# Shaping a nanobody against a UspA domain protein

The nanobody covers a patch of helices, a short stretch of strand and adjoining loops on a UspA domain-containing protein from Pasteurellaceae. On this surface, leucines lie among positively charged lysines and arginines.

Target sequence: MTKQQSQKKKVQLNIANMHVLSQLTAAHKATMACARLGLTVLHVRLDGSVPTLEVQHNALTQKWLDTDKAFVYSHMHDATEQLISTAQRMLASCRIIFSFPRSETIH

Starting nanobody (VHH): QVQLVESGGGLVQSGDSLRLSCTASGRSISDFEMGWYRQAPGKRRELVADILEDGDTNYADSVKGRFTISRDNTKDTVYLQMNSLKPEDTAVYYCNALNYRSLDDYWGKGTQVTVSS

In silico complex, binder last:
């Protein structure tokens, strides 16, 4: 085994981690975008084709709903039987989700 | 206050291209998320494409690969390049501007796009 073969073996990268590294890069960019927009990131998940960032619902995320930039995709009840809706949109090639209670508002 | 004026609509044939423009007056669009919506007769308004203040873009699935949104903040103008047009793309196209800080949003009056077969 030559010295050059040993050095090539030492610098060989583990390409099996390329998907995770790509996801971390995308999540970083999306987190910076969220910060710029005044959104608080609560969780980051890397278990899909793109990262998912959960942000705290606020007036901007409500405006996204009102202008059809985000849409509700899930409803569930919490332990108090309150209906919780979850909505999503794309930002910086990542999926942004946010959850909010449904109220009985007539409007 | 912001006024948005769309232009570039018209009657074209299937497979043609068209470029829509939306020019803002009153304020710079640099702090705005810009978007194109469309509404066909008898249908609900739908988001076609949006572009954030930093240039990040989103598209409806029905237009991905055919339409491109872009912005030129020095001209306060947003564009929608529409390639490979289909009759299903026939609609009134509206420009929208959303300021993410004040949450004010503004809409243009729309421009008609008609695609014949």
């Amino acid at each position: 085994m030559t010295k050059q073969q040993s050095q090539k073996k030492k610098v060989q990268l583990n390409i099996a981690n390329m998907h995770v590294l790509s996801q971390l890069t995308a999540a970083h960019k999306a987190t910076m975008a969220c910060a710029r927009l005044g959104l608080t990131v609560l969780h980051v998940r890397l278990d899909g084709s793109v990262p998912t960032l959960e942000v705290q619902h606020n007036a901007l995320t409500q405006k996204w709903l009102d202008t059809d930039k985000a849409f509700v995709y899930s409803h569930m009840h919490d332990a108090t039987e309150q209906l919780i809706s979850t909505a999503q949109r794309m930002l910086a090639s990542c999926r942004i989700i946010f959850s909010f209670p449904r109220s009985e508002t007539i409007h | 206050q912001v006024q948005l004026v769309e232009s570039g609509g018209g009657l074209v044939q299937s497979g043609d291209s068209l470029r829509l423009s939306c020019t803002a007056s009153g304020r710079s669009i640099s702090d705005f998320e810009m978007g194109w919506y469309r509404q066909a007769p008898g249908k609900r308004r739908e988001l076609v494409a949006d572009i954030l203040e930093d240039g990040d873009t989103n598209y409806a699935d029905s237009v991905k690969g055919r339409f491109t949104i872009s912005r030129d903040n020095t001209k306060d103008t947003v564009y929608l390049q529409m390639n490979s047009l289909k009759p299903e793309d026939t609609a009134v196209y509206y420009c929208n501007a959303l300021n993410y800080r004040s949450l004010d949003d503004y809409w243009g009056k729309g421009t008609q796009v008609t695609v014949s077969s």

Numbering runs sequentially along each chain and follows no antibody scheme. All structures and binding changes here are computed predictions, not laboratory measurements.

## N96V

In the binder's CDR3, N96 hydrogen-bonds to target K69. What happens when valine takes its place?

Predicted binding is far weaker, and the starting design stays. No reliable complex emerges, so it is unclear whether the missing polar group or valine's branched shape is responsible.

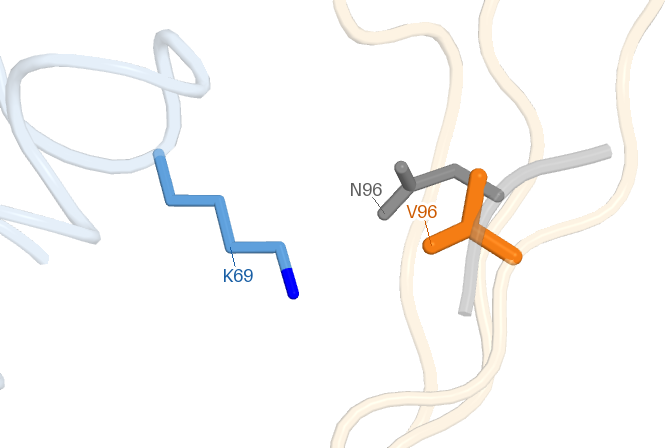
N96V beside target K69, with the old side chain gray, the new one orange and the target blue. In every panel, a dashed line is a polar contact in that particular model; some don't hold up in repeat predictions, and the text doesn't count them.

## L98H/Y100N

In CDR3, L98 rests against target K63, and Y100 against target L37. How do histidine and asparagine fare here?

The variant scores far below the starting design and is dropped. Its placement is uncertain, but both swaps reduce the nonpolar surface available for packing, a plausible cost.

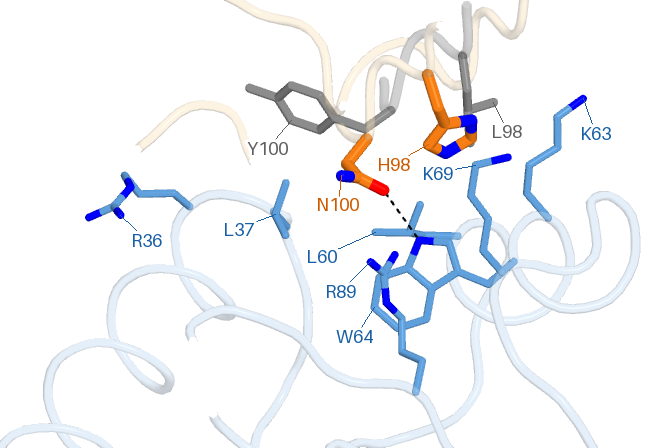
L98H/Y100N amid target residues including L37, L60 and K63.

## E53D/Y100F

E53 in CDR2 forms a salt bridge with target R36, while binder Y100 touches target L37. What follows from shortening the acid and removing the ring's hydroxyl?

Predicted affinity rises, making this the best design so far. D53 keeps the salt bridge, and F100 reaches target L60 as well as L37, although binder N96 loses its hydrogen bond to target K69. A wholly nonpolar ring may suit these leucines, but either swap could account for the gain.

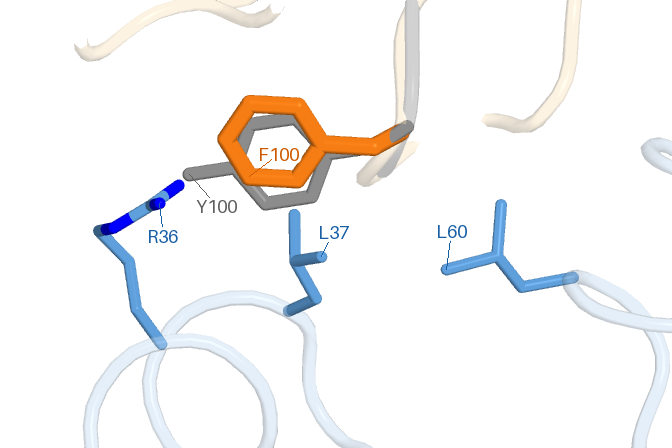
Y100F with target R36, L37 and L60.

## L52F

L52 in CDR2 lies against L91 on the target's strand. What does phenylalanine do in this spot?

The swap is predicted to stabilize the complex and is carried forward. F52 retains the contact with target L91 and adds L37 and R89. Its broad ring probably fills the space between helix and strand more fully than leucine does.

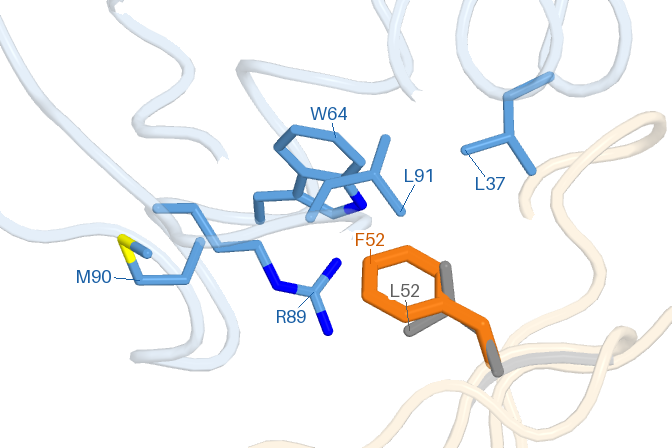
L52F with target L37, W64, R89, M90 and L91.

## L103F

L103 in CDR3 meets A59 and L60 on a target helix. How does the same leucine-to-phenylalanine swap play out here?

It is predicted to be severely damaging, so L103 stays. There is no dependable bound structure to inspect, though the ring may be too bulky to sit against this helix.

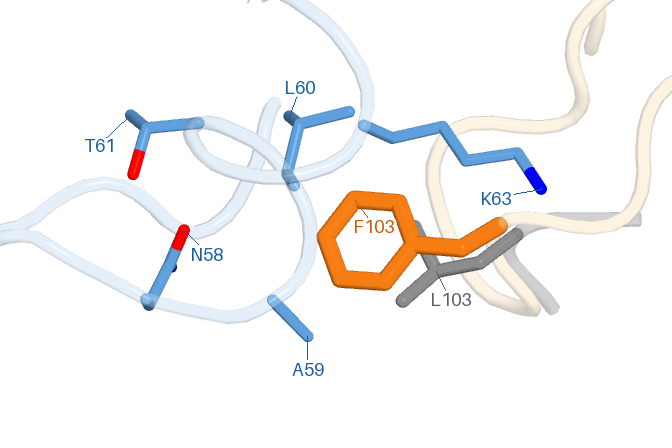
L103F overlaid on the earlier design's pose, near target A59, L60 and K63.

## D50E/F52E

In CDR2, D50 pairs with the charge of target R89, and F52 contacts target L37, R89 and L91. What if both become glutamate?

Predicted affinity falls steeply, and the pair is discarded without yielding a trustworthy pose. Despite the nearby arginine, E52 would put a charge beside leucines, and the longer E50 might misalign the existing salt bridge.

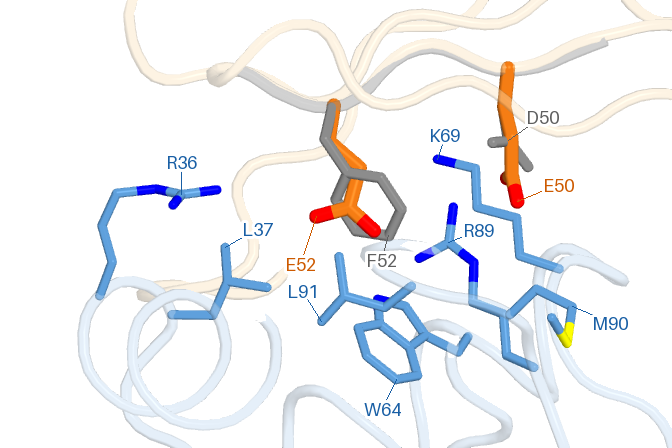
D50E/F52E placed on the earlier design's pose, near target L37, R89 and L91.

## E33D/F100Y

E33 in CDR1 touches and hydrogen-bonds to target W64 and forms salt bridges with target K69 and R89. Binder F100 lies on target L37 and L60. What comes of shortening the acid and restoring the hydroxyl?

This variant scores far below the best design so far and is set aside. Its binding geometry is unresolved. Aspartate may be too short to reach all of glutamate's partners, though the tyrosine could also contribute.

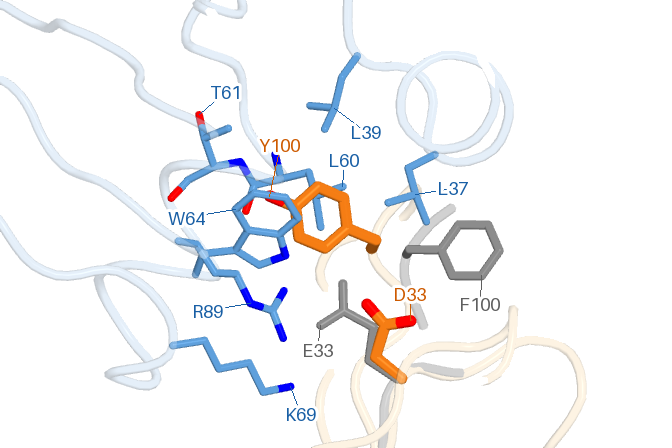
E33D/F100Y on the earlier design's pose, with target L37, L60, W64, K69 and R89.

## F52I/D105F

Binder F52 spans target L37, R89 and L91, while D105 in CDR3 lies against target K63 and pairs with its charge. How do isoleucine and phenylalanine compare?

Predicted binding is much weaker, and neither swap is kept. I52 reaches only target L91, and F105 touches target K63 and T67 with no salt bridge. Binder D56 gains a salt bridge to target K29 and contact with A92, apparently too little to offset those losses.

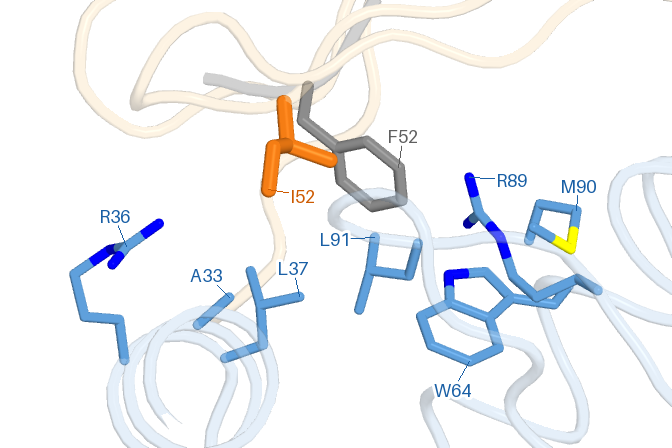
F52I among target residues including L37, R89 and L91.

## N58S/F100Y

The binder's N58, in CDR2, hydrogen-bonds to the backbone of target M90, and its F100 contacts target L37 and L60. What is the effect of serine and tyrosine at these positions?

Predicted affinity falls, leaving the best design so far unchanged. Y100 still meets both leucines, and binder E33 and L98 gain packing against target K69, but S58 only grazes target M90. The lost backbone bond is a likely cause, although the swaps are not tested apart.

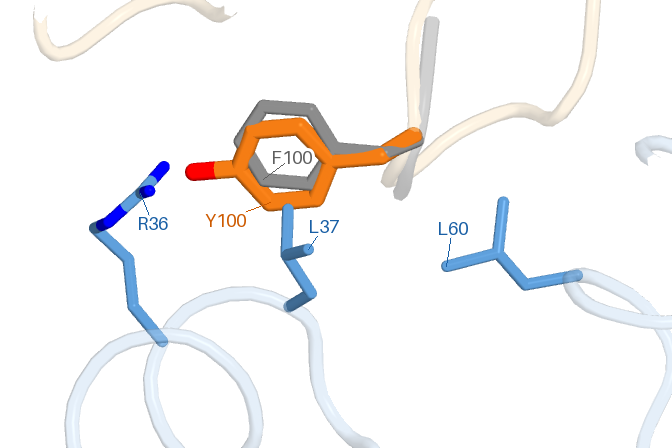
F100Y with target R36, L37 and L60.

## F52P

The ring of binder F52 sits against target L37, R89 and L91. What happens with proline's ring instead?

The swap is predicted to destabilize the complex greatly, so F52 remains. P52 touches only target L91. Proline probably lacks the reach to span this site, and it may also strain the CDR2 backbone.

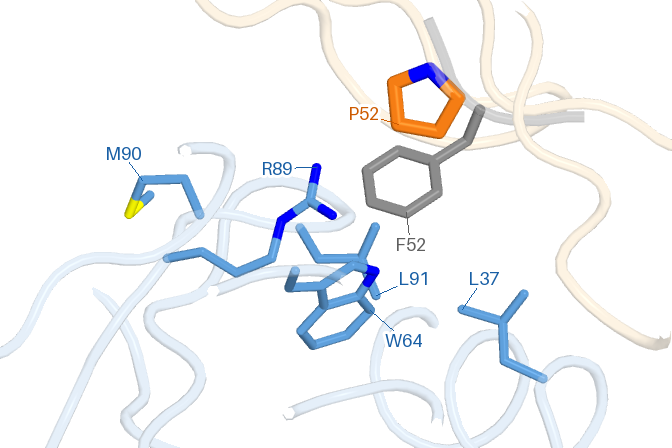
F52P with target L37, W64, R89, M90 and L91.

## F52Y/L98R

Binder F52 covers target L37, R89 and L91, and binder L98 leans on target K63. What results from adding a hydroxyl to the first and making the second arginine?

The pair is predicted to be highly damaging and is not retained. No convincing docking arrangement appears. Arginine may be repelled by the target's lysine, or the hydroxyl may be buried without a partner.

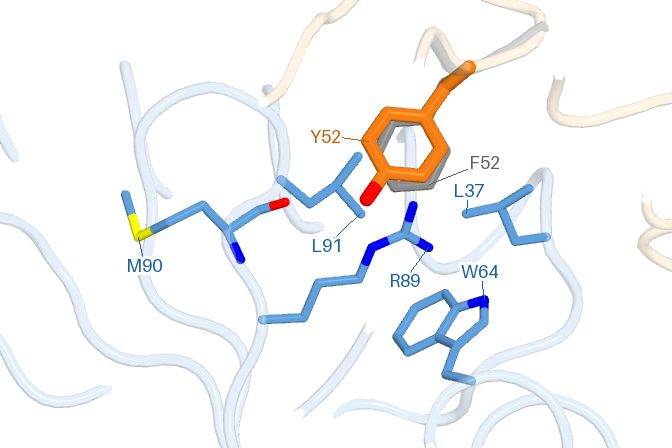
F52Y superimposed on the earlier design's pose, near target L37, R89 and L91.

## R101P/L103W

In CDR3, R101 only brushes target R36, while L103 contacts target A59 and L60. How does the loop respond to proline and tryptophan?

The variant scores far below the best design so far and is dropped. With its position on the target in doubt, any reason is tentative: proline could reshape the loop, and tryptophan could crowd the helix.

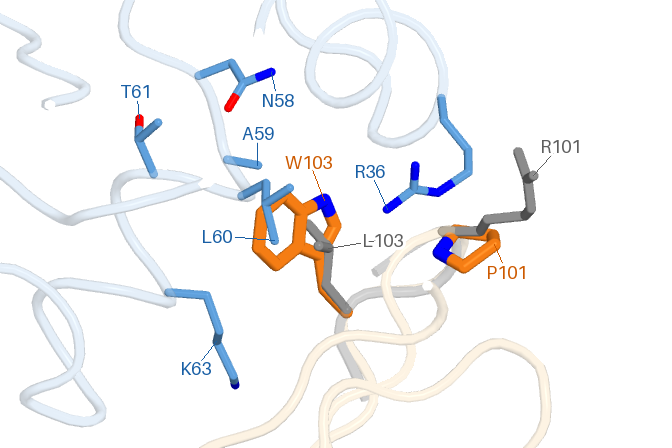
R101P/L103W on the earlier design's pose, near target R36, A59 and L60.

## F52D/D53E

Binder F52 nestles against target L37, R89 and L91, and its neighbor D53 forms a salt bridge with target R36. What if they become aspartate and glutamate?

Predicted binding is far weaker, so both swaps are rejected. The nanobody adopts a different pose, in which D52 pairs with target K69 and E53 has no consistent partner. Losing the ring may remove an anchor for the earlier orientation.

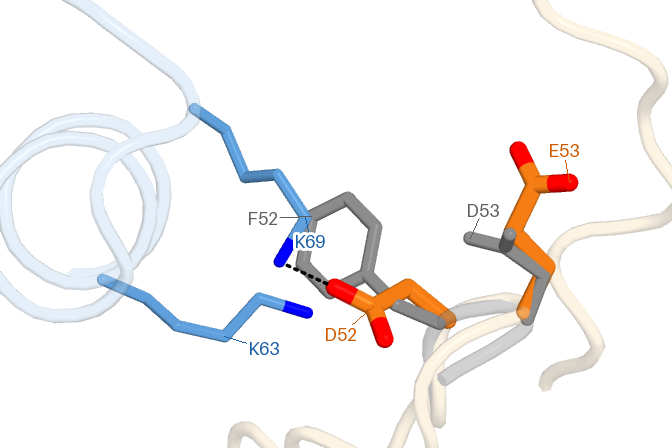
F52D/D53E with target K63 and K69, the old binder overlaid on the new pose.

## F52V/D105E

Binder F52 reaches target L37, R89 and L91, while binder D105 both packs against target K63 and pairs with its charge. How do a smaller hydrophobic residue and a longer acid perform?

Predicted affinity falls, and the variant is left behind. V52 meets only target L91, and E105 keeps the salt bridge without the packing. Binder L47 and D50 gain contacts with target D68 and K69, respectively, but the reduced packing at the swapped positions seems to matter more.

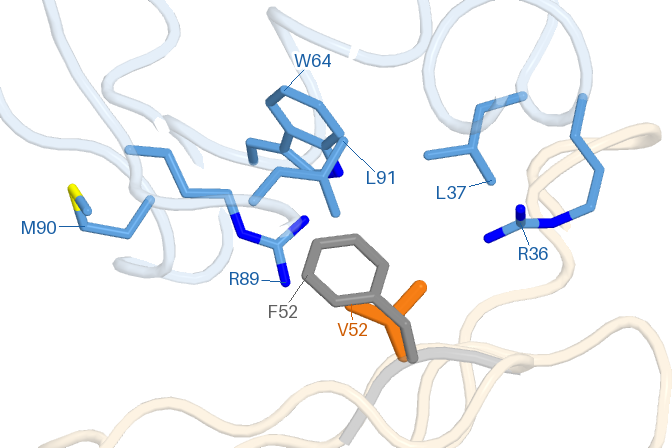
F52V among target residues including L37, R89 and L91.

## D54G/L103V

D54 in CDR2 lies against target R36 and forms a salt bridge with it, while binder L103 touches target A59 and L60. What does trimming them to glycine and valine do?

Predicted binding is stronger, and this becomes the best design so far. G54 hardly contacts target R36, while V103 packs against target A59, L60 and K63. Binder L98 now reaches target L60, and binder D56 trades its hydrogen bond to the target A92 backbone for packing against L91 and A92. Smaller side chains may let the loops settle closer, though neither swap can be credited alone.

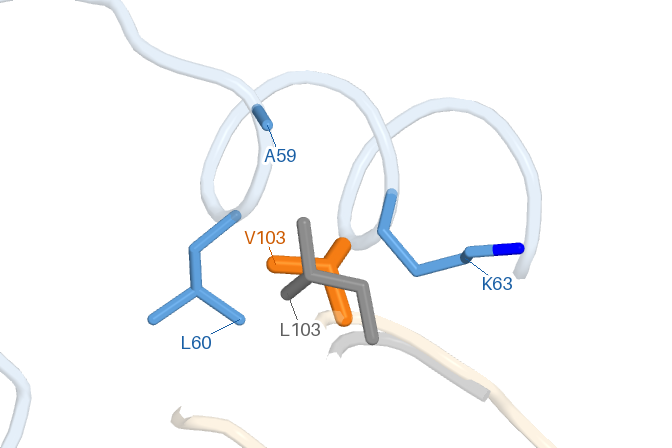
L103V with target A59, L60 and K63.

## F52A/L98V

Binder F52 contacts target L37, R89 and L91, and binder L98 rests on target L60 and K63. What does trimming these to alanine and valine do?

The change is predicted to destabilize the complex severely and is not adopted. No well-defined pose results, perhaps because the shorter side chains leave gaps under both loops.

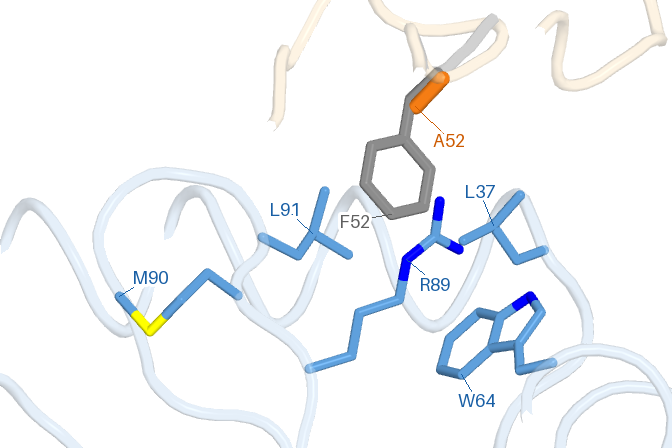
F52A set on the earlier design's pose, near target L37, R89 and L91.

## What this target wants from a binder

The best design overall carries L52F/E53D/D54G/Y100F/L103V. It scores far above the starting design, and its interface is predicted with confidence.

Final sequence: QVQLVESGGGLVQSGDSLRLSCTASGRSISDFEMGWYRQAPGKRRELVADIFDGGDTNYADSVKGRFTISRDNTKDTVYLQMNSLKPEDTAVYYCNALNFRSVDDYWGKGTQVTVSS

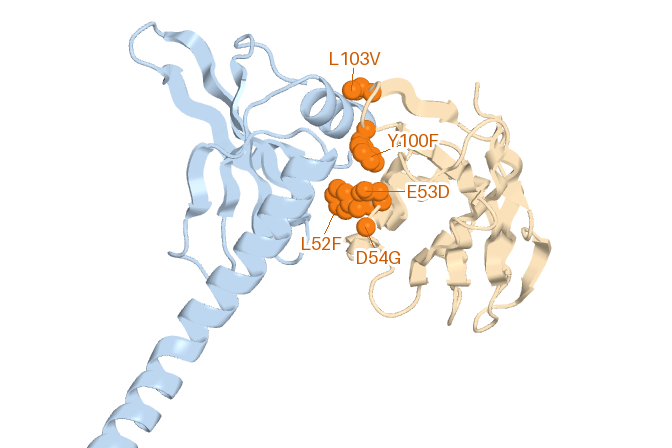
The final complex, with the target pale blue, the binder pale orange and side chains that differ from the start as orange spheres.

The predictions favor phenylalanine at binder position 52, spanning target L37, R89 and L91. It is the only gain traced to a single swap, and every variant that replaces it scores lower, though most carry another swap too. In CDR3, they favor nonpolar side chains of fitting size: L98 against target L60 and K63, F100 against L37 and L60, and a compact V103 against A59, L60 and K63.

Around this packing, the favored design meets the target's positive charges with acids. Binder E33 pairs with target K69 and R89, D50 with R89, D53 with R36, and D105 with K63, while the acid at position 54 appears dispensable. Binder N58 and framework Y37 hydrogen-bond to the target backbone at M90 and T67, respectively.

The predictions argue against proline at binder position 52, valine at 96 and a bulky aromatic at 103. Less directly, the paired swaps warn against small or charged residues at 52, polar or charged ones at 98, and shorter side chains at 33 or 58.